# Nanobody design against a bacterial C-methyltransferase domain-containing protein

This site on a bacterial C-methyltransferase domain-containing protein poses a mixed chemical problem. Aromatic and aliphatic side chains lie among asparagines and glutamines, so a binder must cover nonpolar surface without leaving the neighboring amides short of hydrogen-bond partners.

Target sequence: MANVSRLMYSRFQETLHYYHYTKDLLTAYLIKLYQQGEKTINIYGTGQLAEITYYAGIGTPLKLNAIISDDPSKEKFLGQQTISIENFLSQYSNYHNLSNQKIIILSTNNPERLTKEINKYKNISKNIKIINIESVLKTIT

Starting nanobody: EVQLVESGGGLVQAGESLRLSCAASGSISSAFVMGWYRQPPGKQREGVAAIWNGGNTGYAESVKGRFAISKANAKNTVYLQMNSLRPEDTAVYYCKVSRGSKSYWGQGTQVTVSS

In silico complex, binder last:
């Protein structure tokens, strides 16, 4: 009885520590991104890491443009409307001079499908930078 | 469902300015991109300008530096300021709003630029 309650409490503390630790690291990283001249970000994914990344961004001057989701059941995430990869890319590709604007996508999922879809839009693909958040976290820890 | 109403078109002389408005009715609070297309006489509809949820903008090369897109979130309205108008800018101008998998179009407003 007491051992089960301690294990459950310990797992709760580990989850809170992971969340706060990860958010603080990402906030510091995103501040550096802003200091390097970026103004706007997009988030790919709707899981726990996407949530942490979203709230880390709120602690910075960066503006969120879109939350990109492959999950049709996730029409909203954190009070924000989501958009599919295809609709995100096609709307950018409709305007010629968007090829001159840098598009930052913070990927919290495996970016393989995102990368495949980006390659279909050659007029904008060179201006899209994918930042893998798991890789960022491994580098700064 | 979103309904879009353009206004501000008309007849002007080359070199003059016009400001187009696109008022949205219905639920567009989460629109990802709003923009303007135009259809010149006898030609295909082409993209003119867009503004994204995060404030980024994009322009067709032919209007860059002369046109400016903006939005007023409190009014659900997108604007196109068109300066230094040329006869080549003569077209029906359409507002477009994209949200999720759907796009919505206005009925259009005529802009005619005479020399």
């Amino acid at each position: 009885m007491a051992n089960v309650s301690r294990l459950m409490y310990s797992r709760f503390q580990e989850t809170l520590h992971y969340y706060h630790y990860t958010k603080d690291l990402l906030t510091a990283y995103l501040i550096k991104l802003y200091q390097q001249g970026e103004k706007t970000i997009n988030i790919y994914g709707t899981g726990q890491l996407a949530e942490i990344t979203y709230y880390a961004g709120i602690g910075t001057p960066l503006k969120l443009n879109a939350i990109i989701s492959d999950d049709p059941s996730k029409e909203k995430f954190l009070g924000q409307q989501t958009i599919s990869i295809e609709n995100f890319l096609s709307q950018y590709s409709n305007y010629h001079n968007l090829s001159n604007q840098k598009i930052i996508i913070l990927s919290t999922n495996n970016p393989e499908r995102l990368t495949k879809e980006i390659n279909k839009y050659k007029n904008i693909s060179k201006n899209i930078k994918i930042i893998n958040i798991e890789s960022v976290l491994k580098t700064i820890t | 469902e979103v309904q879009l109403v353009e206004s501000g078109g008309g007849l002007v002389q080359a070199g003059e300015s016009l400001r187009l408005s696109c008022a949205a009715s219905g639920s567009i609070s989460s629109a990802f991109v709003m923009g303007w297309y135009r259809q010149p006489p006898g030609k295909q509809r082409e993209g003119v300008a867009a503004i994204w949820n995060g404030g980024n903008t994009g322009y067709a090369e032919s209007v860059k530096g002369r046109f400016a897109i903006s939005k007023a979130n409190a009014k659900n309205t997108v604007y196109l300021q068109m300066n230094s108008l040329r006869p080549e800018d003569t077209a029906v101008y359409y507002c477009k709003v994209s949200r999720g998998s759907k796009s919505y179009w206005g009925q259009g407003t005529q802009v005619t630029v005479s020399s």

Numbering is sequential along each chain, not an antibody scheme. All structures and outcomes here come from computational prediction, not from measurement.

At the start, binder V33, Y37, A50 and W52 cover the target's helical residues Q91, Y92 and Y95, while CDR2 hydrogen-bonds to target T40, N65 and Q101.

1. F32S, in CDR1, ranks level with the starting design, which remains the current lead. The phenylalanine lies against target A66 and I83, and the serine cannot be placed reliably. That nonpolar contact appears dispensable at this stage.

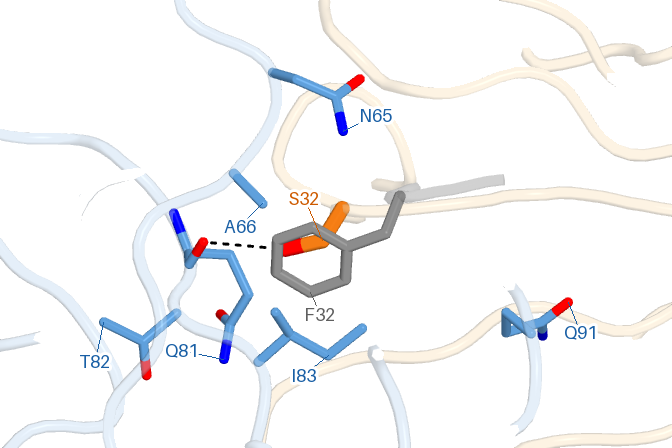
F32S beside target N65, A66, I83 and Q91, with the old side chain gray, the new one orange and target residues blue. Dashes in these pictures mark polar contacts in a single prediction; the text counts only contacts that most of the models share.

2. S98R, in CDR3, leaves predicted binding about the same and is not kept. The serine rests against target Q91. Arginine could reach further, but its position is uncertain, so no new contact can be assigned.

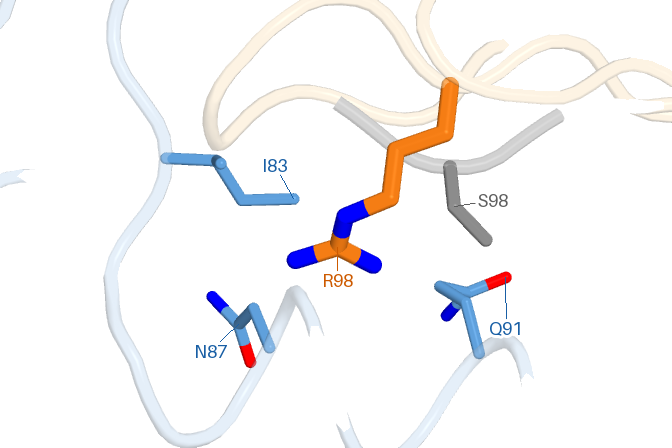
S98R with target I83, N87 and Q91.

3. N53L, in CDR2, is predicted to bind worse. The asparagine pairs reciprocally with target N65, each side chain hydrogen-bonding to the other's backbone. Leucine, whose placement is unresolved, is similar in size but has no amide, so a lost hydrogen bond is the likely cost.

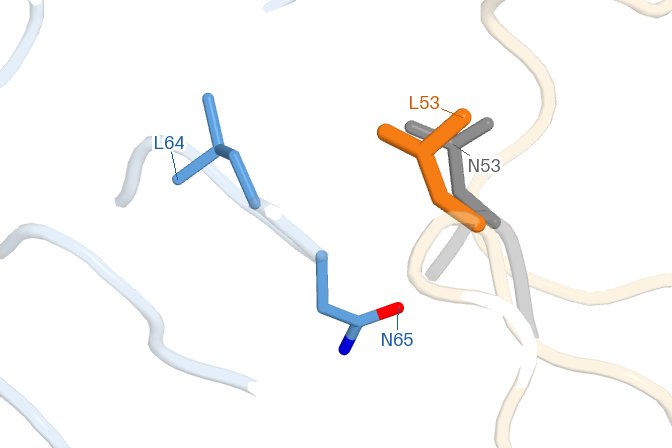
N53L with target L64 and N65.

4. T57H, in CDR2, makes no real difference to the ranking, and threonine stays. Its backbone hydrogen bond to target Q101 gives way to a glancing contact with target L98, while the backbone of binder A49 gains a bond to target Y95. Loss and gain may cancel.

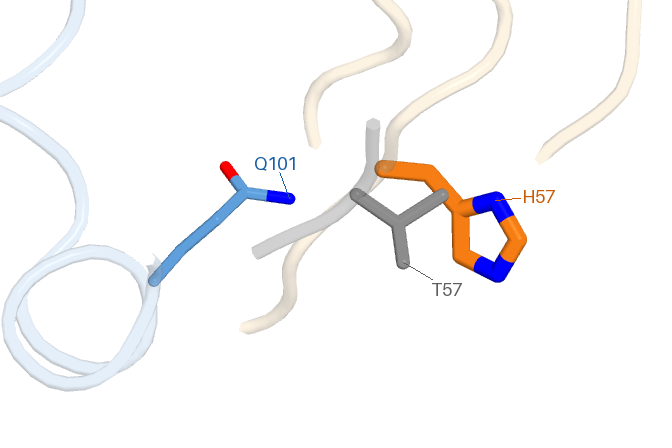
T57H with target Q101.

5. S30D, in CDR1, is favored by the calculation, and this variant becomes the current lead. Serine and aspartate both merely graze target Q81, so direct contact does not explain the gain. Binder F32 picks up packing against target N65 and Y92, which suggests that the loop settles differently.

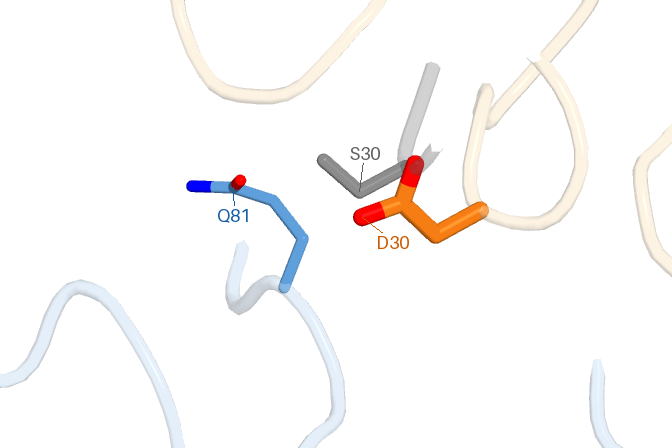
S30D with target Q81.

6. G58A, at the end of CDR2, together with S98R ranks far lower. In the current lead, G58 brushes target L98 and Q101, and S98 both touches and hydrogen-bonds to target Q91. Neither replacement is modelled with confidence. S98R alone is neutral in the starting design, which casts suspicion on the alanine without isolating it.

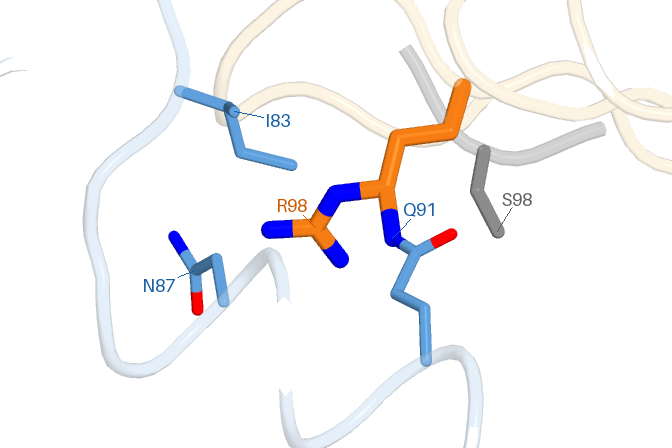
S98R with target I83, N87 and Q91.

7. G58K on its own is strongly disfavored. The lysine has no well-defined position, but a long, charged side chain is plausibly hard to accommodate where glycine already skims target L98 and Q101.

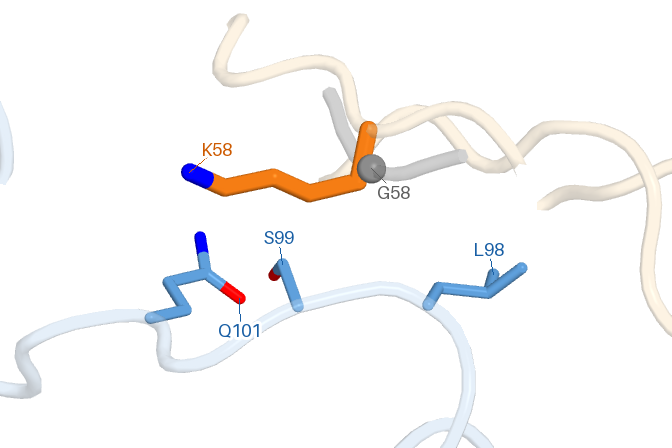
G58K with target L98, S99 and Q101.

8. G54D, in CDR2, is expected to hurt binding. The glycine backbone hydrogen-bonds to target N65, and the aspartate's placement is unclear. Glycine allows backbone angles that other residues resist, so a side chain may distort this turn or crowd the target.

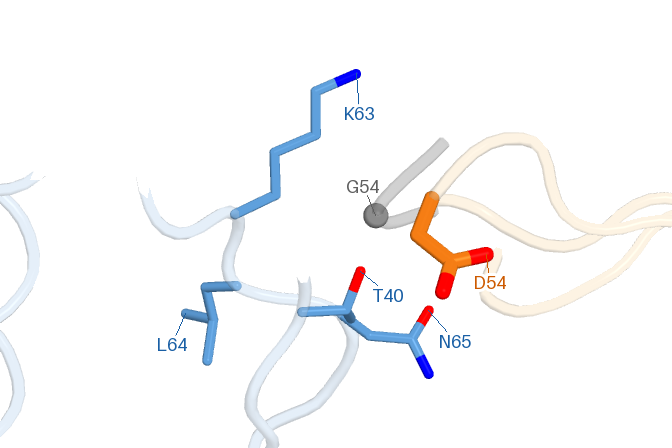
G54D with target T40, K63, L64 and N65.

9. With D30Y, the nanobody ranks lower, so aspartate is retained. The faint contact with target Q81 disappears and the ring finds no lasting partner, although binder N53 gains a hydrogen bond to the backbone of target L64. These small shifts do not clearly account for the decline.

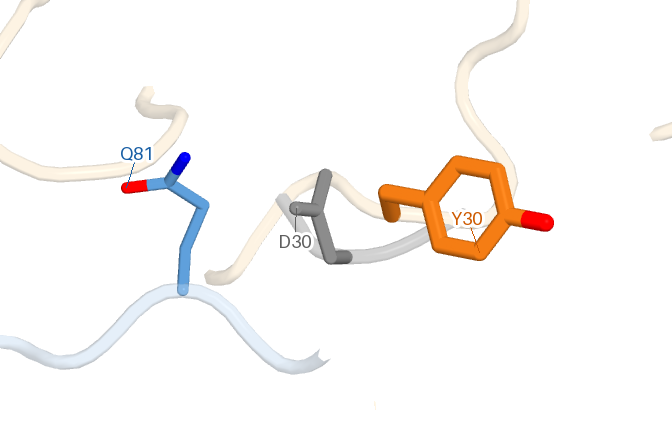
D30Y with target Q81.

10. N53I is predicted to bind much worse. In the current lead, the asparagine sits against target N65 as well as exchanging hydrogen bonds with it. Isoleucine is not reliably positioned. Like leucine it lacks the amide, and its branching near the backbone may also strain the turn.

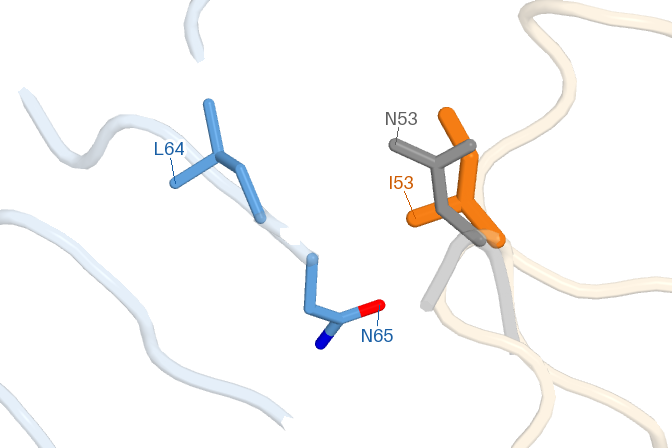
N53I with target L64 and N65.

11. The calculation disfavors D30R combined with S98K. One change reverses the charge near target Q81, and the other removes the hydroxyl beside target Q91. Both new side chains are poorly defined, and either could be responsible.

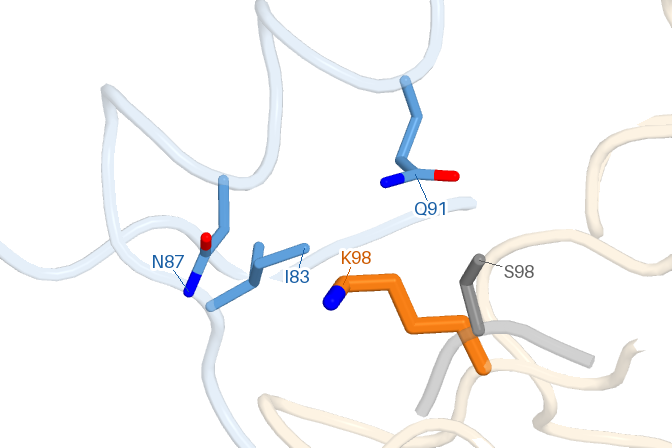
S98K with target I83, N87 and Q91.

12. T57Q ranks about even with the current lead and is not carried forward. Glutamine keeps the threonine's hydrogen bond to target Q101. That bond uses the binder's backbone, which may be why the side chain matters little.

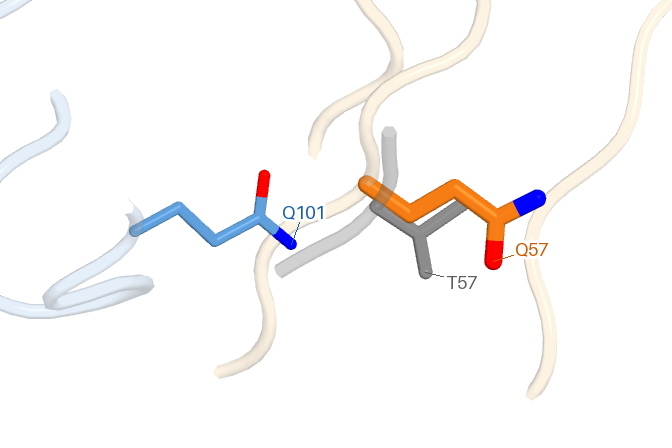
T57Q with target Q101.

13. G58F paired with G100L, in CDR3, is expected to hurt binding badly. Binder G58 lightly contacts target L98 and Q101, while G100 skirts target Q81, T82, I83 and N87. The model settles neither replacement. Crowding is plausible at either position, and this variant cannot separate them.

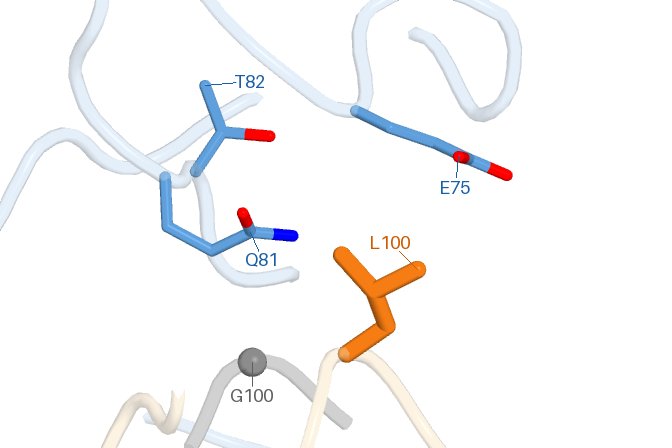
G100L with target E75, Q81 and T82.

14. G58S ranks far higher and joins D30 in the current lead. Serine turns a marginal contact with target L98 into real packing, and binder W52 regains its starting contact with target Q91. A small side chain seems to fill the gap. Since the alanine-containing variant fares poorly, the hydroxyl may matter as well as size.

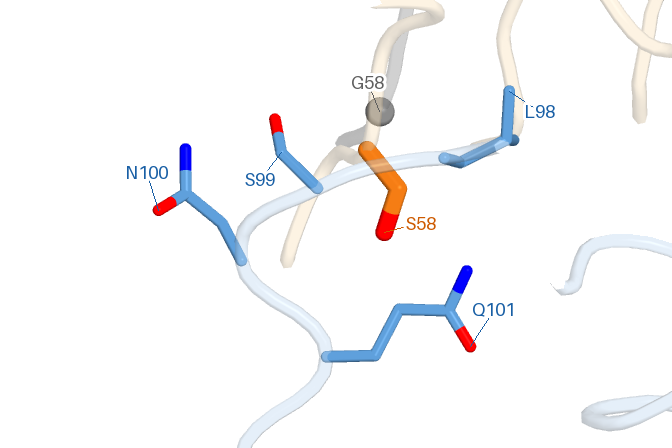
G58S with target L98, S99, N100 and Q101.

15. Y59F, in CDR2, with S98F is predicted to bind much better, and both changes are kept. Binder residue 59 holds the same backbone hydrogen bonds to target S99 with either ring. Binder F98 gives up the serine's hydrogen bond to target Q91 but lies against both Q91 and N87, and binder S101 gains a hydrogen bond to target N87. An aromatic face suits flat amide groups, and the contacts change mainly in CDR3, but neither change is tested alone.

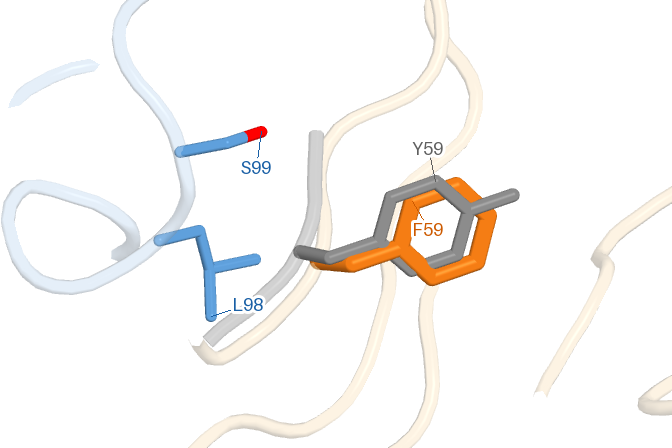
Y59F with target L98 and S99.

The best design overall is this last variant, which carries S30D, G58S, Y59F and S98F. It ranks far above the start, and its interface is predicted with confidence.

Final nanobody: EVQLVESGGGLVQAGESLRLSCAASGSISDAFVMGWYRQPPGKQREGVAAIWNGGNTSFAESVKGRFAISKANAKNTVYLQMNSLRPEDTAVYYCKVFRGSKSYWGQGTQVTVSS

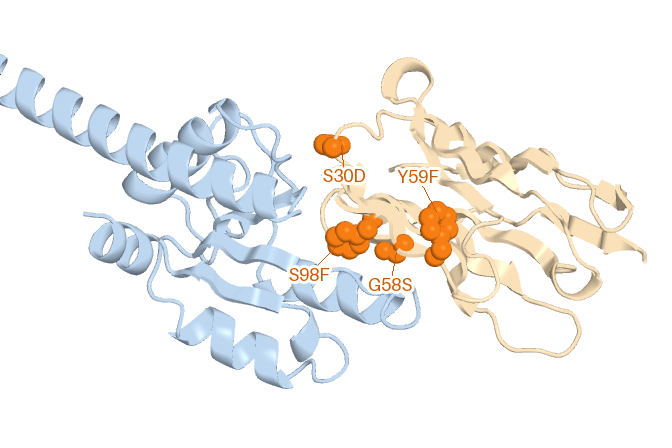
The final complex, with the target pale blue, the binder pale orange and side chains that differ from the start as orange spheres.

The predictions favor a binder that covers the target's helical patch with nonpolar side chains. Binder F32, V33, Y37, A50 and W52 together cover target F88, Q91, Y92 and Y95, although only F32 is varied, and it tolerates serine in the starting design. Phenylalanine at binder position 98, favored alongside F59, extends this cover to target N87.

Around that patch, they favor precise polar contacts from CDR2. Binder N53 and G54 engage target N65, binder N56 bonds to target T40, and the backbone of binder F59 pairs with target S99. Binder position 58 does best with a small, polar serine, which in the final model lies against target L98 and hydrogen-bonds to target Q101. Position 57 is tolerant, and aspartate is preferred at 30, perhaps indirectly.

In the binder, the calculations argue against aliphatic residues at 53, aspartate at 54, bulky residues at 58 and tyrosine at 30, and no variant that adds lysine or arginine ranks higher.